Target: HRDC domain-containing protein from Mucilaginibacter, possibly one domain of it, numbered from 1: KALNARPNEEFFQLLLVWREARAAENGVMPNMLLSEQTAATIAEKLPGTLKALSGIKGVGAQKANQHGPELIAMIRVYQQELLGIDTEQGSLF
Starting binder, a nanobody, also numbered straight along the chain rather than by an antibody scheme: QVQLVETGGGLVQPGGSLRLSCTASGFTFSDYYTTWYRQAPGKQRELVAVISSGTNAANYTDSVRGRFTISRDNTKNMVYLQMNSLKPEDTAVYYCNVVSSASWGQGTQVTVSS

Every structure and every binding call in these notes comes out of computation; none of it has been measured.

The first variant carries Y32H/T55K/N59W/S101I: one mutation in CDR1, two in CDR2 and one in CDR3. Binder with Y32H/T55K/N59W/S101I: a stronger predicted hit than the running best, which at this point is the starting design. The clearest new contact is at 59, where N59 lies against target R76 and W59 covers both A73 and R76. K55 only grazes target E81, I101 makes faint contact with A21, R22 and E25, and H32 touches nothing steadily. The binder's Y33 loses a hydrogen bond to E81. A plausible reason for the gain is the larger surface of tryptophan, but four mutations arrive together and none can be credited alone. All four join the running best.

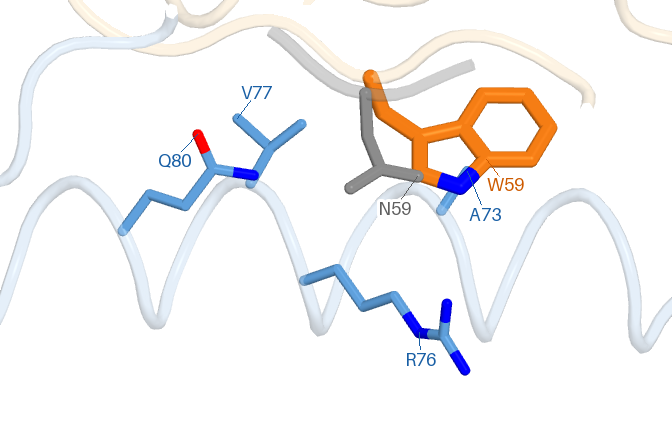
Close-up of N59W, with the old side chain in gray, the new one in orange and target residues A73, R76, V77 and Q80 in blue. Throughout, dashed lines are the polar contacts of just the one model drawn; the text goes by what most predictions agree on, which may be fewer bonds.

The next variant is V99A, in CDR3. Per the model, V99A probably lowers affinity for the target. V99 sits against target L14 and M74; A99 gives up both and rests on W18 instead. The likely reason is size: alanine offers less nonpolar surface than valine. The running best keeps V99.

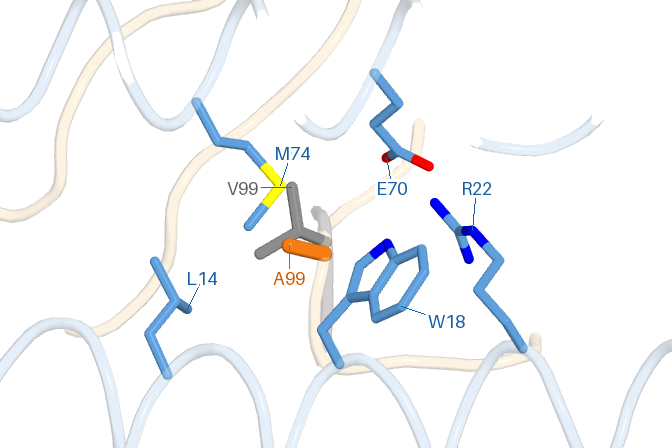
Close-up of V99A near target residues L14, W18, R22, E70 and M74.

Now two CDR2 mutations together, S52V/G54R. Once S52V/G54R is in the sequence, affinity is predicted to be much lower. Before the change, S52 hydrogen-bonds to target E81 and G54 lightly touches the same residue. Afterwards the model cannot place the binder with confidence, so there are no new contacts to interpret. Both side chains grow, and crowding is a possible cause, but nothing here tests it or separates the two mutations. Neither is kept.

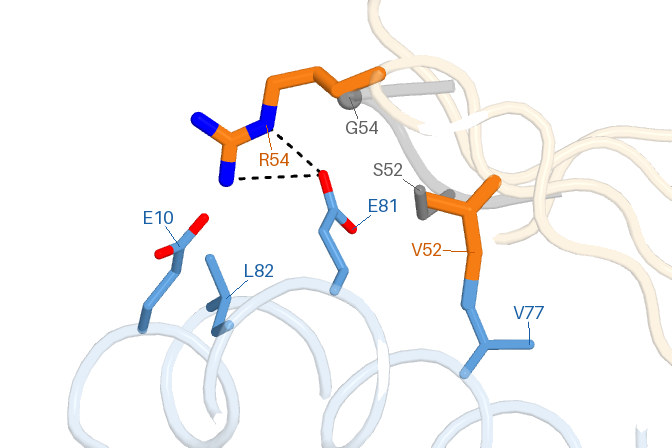
Close-up of S52V and G54R near target residues E10, V77, E81 and L82.

The next variant returns to CDR2 position 59 with a single mutation, W59L. The W59L variant should, by prediction, bind the target less tightly than the running best. W59 lies over target A73 and R76. L59 keeps R76, loses A73, and reaches V77, G90 and L92. Neighbors shift too: A58 trades a backbone hydrogen bond to Q80 for backbone pairing with T87 and G90, and the binder's A102 leaves E25. Leucine is smaller than tryptophan and not aromatic, which probably matters more than the number of residues it meets. W59 stays.

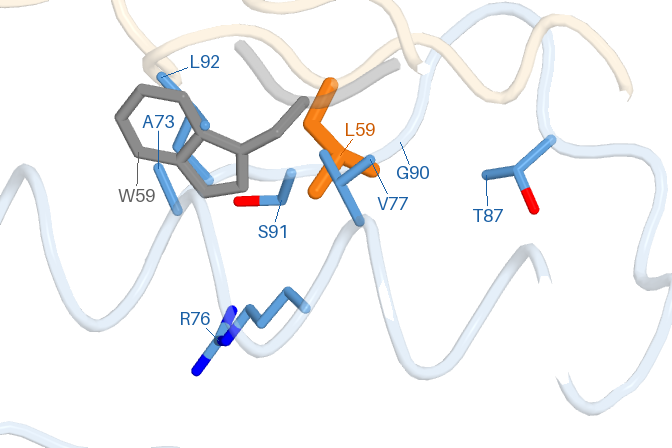
Close-up of W59L near target residues A73, R76, V77, T87, G90, S91 and L92.

Next comes Y33R/V98E, pairing a CDR1 mutation with one in CDR3. After Y33R/V98E, the binder likely binds much more loosely, according to the prediction. Y33 nestles among target L14, M74 and V77. R33 holds only L14 from that group, though it gains a salt bridge with E81. V98 has a faint contact with target R22, and E98 has no steady one. The new charge pairing apparently does not repay the lost nonpolar contact, but the two mutations cannot be separated. Neither is carried forward.

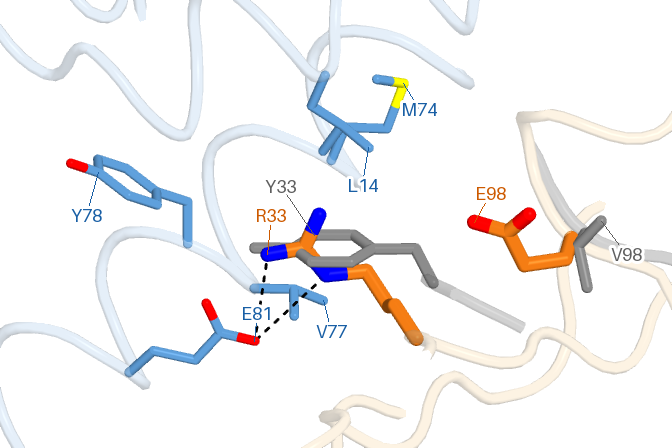
Close-up of Y33R, from the variant that also carries V98E, near target residues L14, M74, V77, Y78 and E81.

In CDR3, the variant A102Y puts a large aromatic ring where there was a methyl group. Binder with A102Y: a comparable predicted hit to the running best. A102 rests against target A21 and E25. Y102 keeps both, adds W18, R22 and E70, and hydrogen-bonds to E70. On paper that is a richer interface, yet the prediction does not move, and the contacts do not say why. The lesson is that a longer contact list is not automatically a better binder. The running best keeps A102.

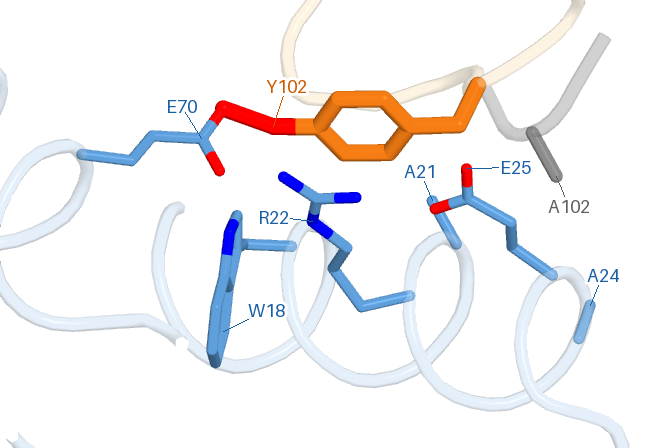
Close-up of A102Y near target residues W18, A21, R22, A24, E25 and E70.

The next variant is S52G/V99Y, one mutation in CDR2 and one in CDR3. Per the model, S52G/V99Y probably does not alter affinity for the target. G52 gives up the serine's hydrogen bond to target E81, while Y33 gains one to that residue. Y99 swaps L14 for W18 and E70, keeps M74, and hydrogen-bonds to the backbone of E70. S100 meanwhile loses V17. Gains and losses may cancel, but a pair cannot show which mutation does what. The running best is unchanged.

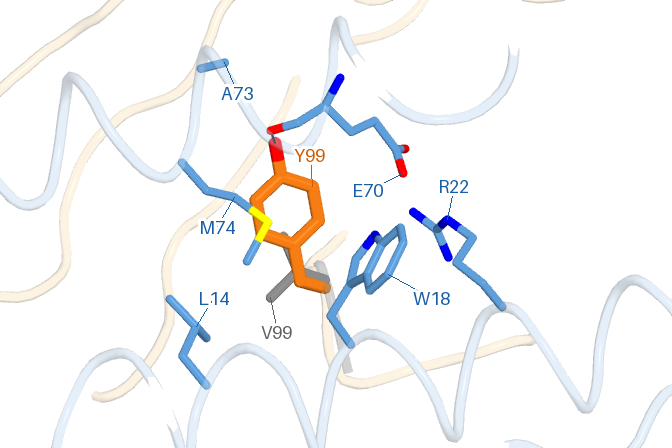
Close-up of V99Y near target residues L14, W18, R22, E70, A73 and M74.

The variant I101Y changes one CDR3 residue. Once I101Y is in the sequence, affinity is predicted to be higher. The contacts are no help here: I101 only brushes target A21, R22 and E25, and Y101 brushes the same three. Tyrosine is more polar than isoleucine, which may suit a spot beside charged residues, but that is a guess. Y101 joins the running best.

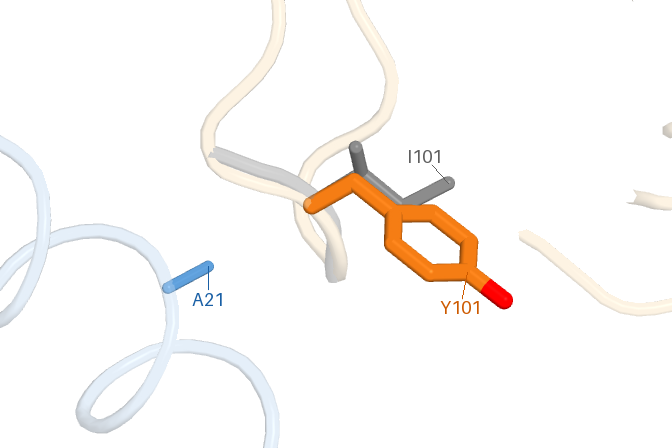
Close-up of I101Y near target residue A21.

Next is Y33F/W59Y, in CDR1 and CDR2. The Y33F/W59Y variant should, by prediction, bind the target far less tightly than the running best. Both new residues keep their predecessors' neighbors: F33 still meets target L14, M74 and V77, and Y59 still meets A73 and R76. The only listed loss is A57's contact with Q80. What does change is chemistry: phenylalanine lacks tyrosine's hydroxyl, and tyrosine is smaller than tryptophan. Either could contribute, though the contacts alone do not account for so large a drop. Y33 and W59 remain.

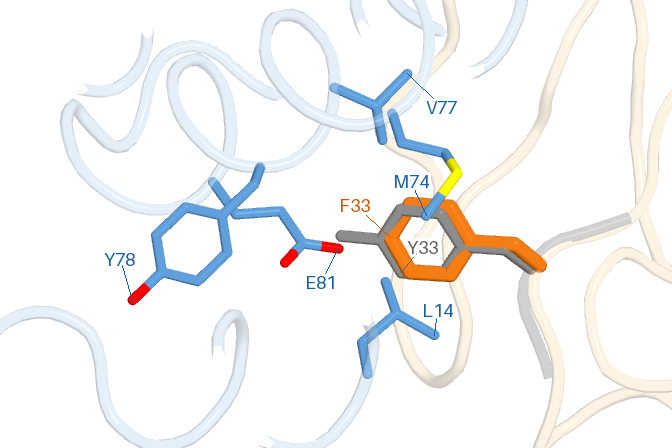
Close-up of Y33F, from the variant that also carries W59Y, near target residues L14, M74, V77, Y78 and E81.

In CDR2, the variant A57L enlarges a small residue. After A57L, the binder likely binds much more loosely, again by prediction. A57 sits against target Q80. L57 meets V77 and G90 instead, and the whole binder settles in a different pose. The probable reason is bulk: leucine may not fit where alanine does. A57 stays.

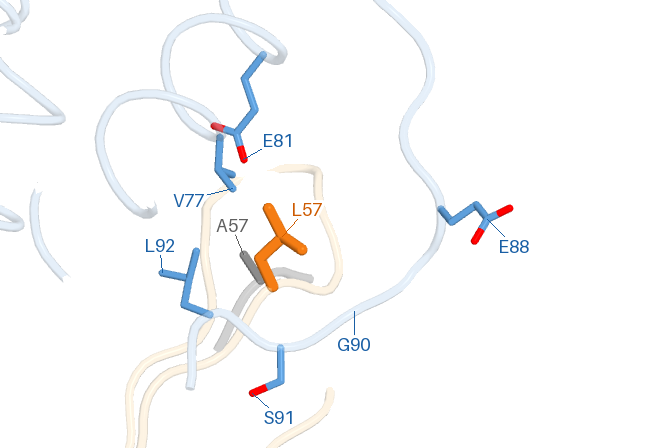
Close-up of A57L, with the old binder laid onto the new pose, near target residues V77, E81, E88, G90, S91 and L92.

Now S52G appears alone in CDR2. Binder with S52G: a stronger predicted hit than the running best. S52 hydrogen-bonds to target E81, and G52 has no side chain to do so, leaving only light contact with V77 and E81. Its neighbors take over: S53 hydrogen-bonds to E81 through both backbone and side chain, and Y33 now rests against E81 as well. Perhaps the smaller residue makes room for them. G52 joins the running best.

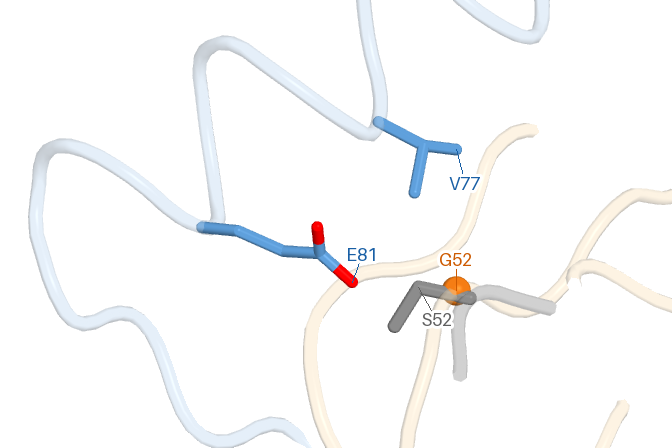
Close-up of S52G near target residues V77 and E81.

The variant Y101P returns to CDR3. Per the model, Y101P probably lowers affinity for the target. Y101 has light contact with target A21, R22 and E25; P101 has none that lasts. V99 gains W18 and A21, while Y33 loses E81 and A102 loses E25. Proline is rigid and lacks the aromatic ring, so it may disturb the loop as well as remove a contact. Y101 is retained.

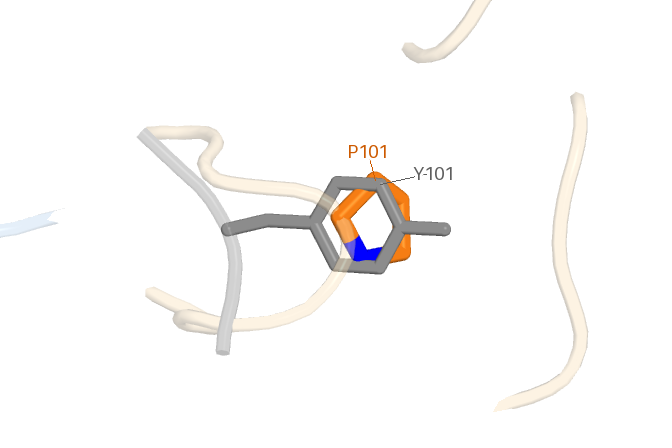
Close-up of Y101P, with the old binder laid onto the new pose.

Also in CDR3, the variant N97D swaps a neutral side chain for a negative one. Once N97D is in the sequence, affinity is predicted to be much lower. N97 hydrogen-bonds to target R22, and D97 forms a salt bridge with the same arginine. Opposite charges meeting would normally look favorable, and the one listed loss, S100 against V17, seems too small to explain the result. The cause stays open. N97 is kept.

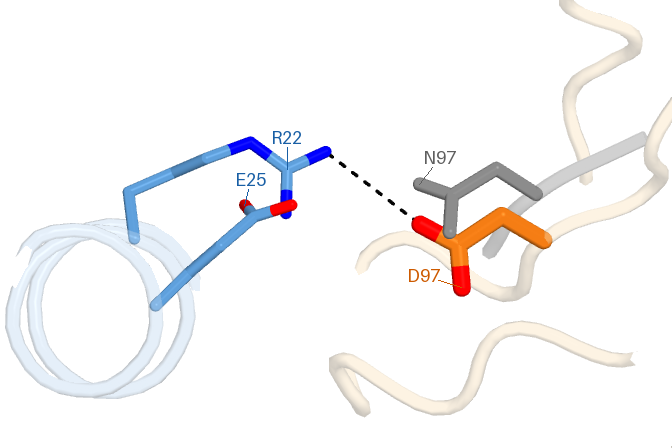
Close-up of N97D near target residues R22 and E25.

Two CDR2 mutations follow, G52F/W59M. The G52F/W59M variant should, by prediction, bind the target far less tightly than the running best. Beforehand, G52 lightly touches target V77 and E81, and W59 covers A73 and R76. Afterwards no trustworthy placement emerges, so new contacts cannot be read. A bulky ring at 52 and a smaller side chain at 59 are both suspects, and the pair does not separate them. G52 and W59 stay.

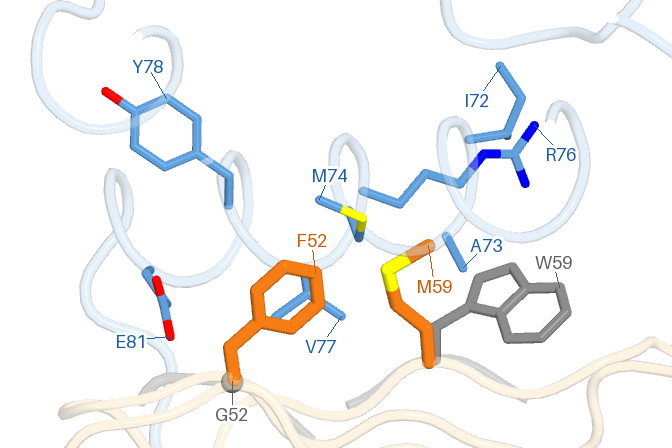
Close-up of G52F and W59M, with the variant laid onto the earlier design's pose, near target residues I72, A73, M74, R76, V77, Y78 and E81.

Next, Y33I/G52F/A57S/Y101N touches all three CDRs. After Y33I/G52F/A57S/Y101N, the binder likely binds more loosely, by prediction, and in a different pose. Y33 had hydrogen bonds to target E81 and to the backbone of Y78, plus contact with L14, M74 and V77. I33 keeps only L14 and adds E10. F52 gathers F11, L14, V77, Y78 and E81, S57 hydrogen-bonds to E81, and N101 touches nothing steadily. Isoleucine cannot replace tyrosine's hydrogen bonds, a likely part of the loss, but four mutations share the result. None is carried forward.

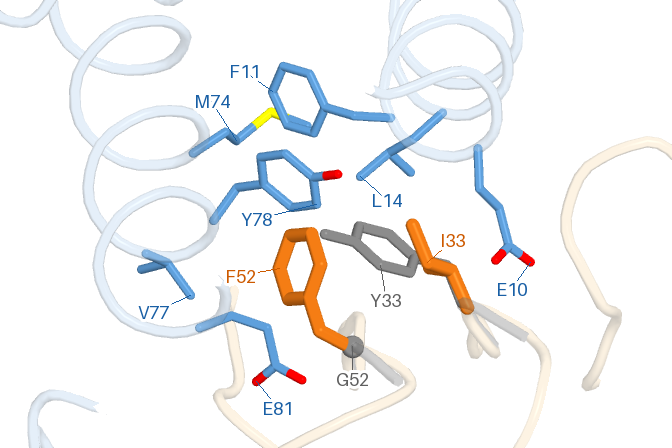
Close-up of Y33I and G52F, with the old binder laid onto the new pose, near target residues E10, F11, L14, M74, V77, Y78 and E81.

The variant D31N/Y101R joins a CDR1 mutation to one in CDR3. Binder with D31N/Y101R: a stronger predicted hit than the running best. Residue 31 has no steady target contact before or after. Y101 has its light contact with target A21, R22 and E25, while R101 makes a backbone hydrogen bond to R22. That bond may help, but it does not come from the arginine side chain, and the pair leaves the credit unassigned. Both mutations join the running best.

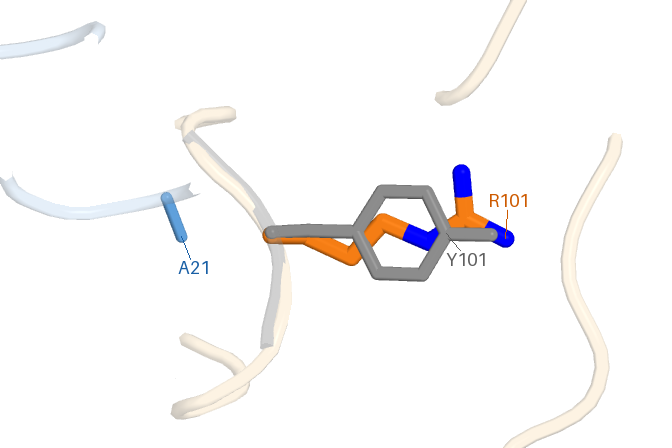
Close-up of Y101R near target residue A21.

This last variant is the best design overall, predicted to bind far better than the start. It carries D31N/Y32H/S52G/T55K/N59W/S101R: QVQLVETGGGLVQPGGSLRLSCTASGFTFSNHYTTWYRQAPGKQRELVAVIGSGKNAAWYTDSVRGRFTISRDNTKNMVYLQMNSLKPEDTAVYYCNVVSRASWGQGTQVTVSS

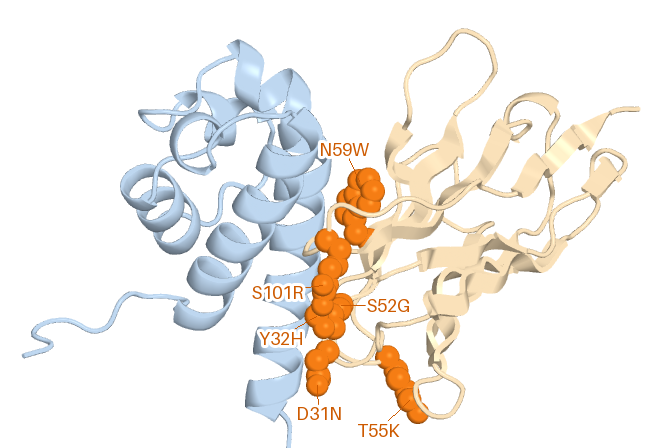
The whole final complex, with the target in pale blue, the binder in pale orange and the side chains that differ from the start as orange spheres.

What does this target want from a binder, as far as the predictions go? At 33 they favor tyrosine, which combines nonpolar contact with L14, M74 and V77 and hydrogen bonds to E81 and the Y78 backbone; arginine, phenylalanine and isoleucine all came in weaker variants, though always with other mutations. At 59 they favor tryptophan over A73 and R76: leucine alone is weaker, and tyrosine and methionine appear only in losing pairs. Position 52 favors glycine, with S53 beside it serving E81; valine and phenylalanine there came only in losing combinations. Position 57 favors small alanine, since leucine alone costs a lot.

In CDR3, valine at 99 beats alanine, and asparagine at 97 beats aspartate for reasons the contacts do not reveal. Position 101 accepts tyrosine or arginine but not proline, and 102 tolerates alanine or tyrosine equally. Framework Y37 and W104, hydrogen-bonded to E70 and E25, were never varied, so their importance is only inferred. What to avoid is extra bulk at 52 and 57, a shrunken side chain at 59, and trust in a new salt bridge or a longer contact list as proof of better binding.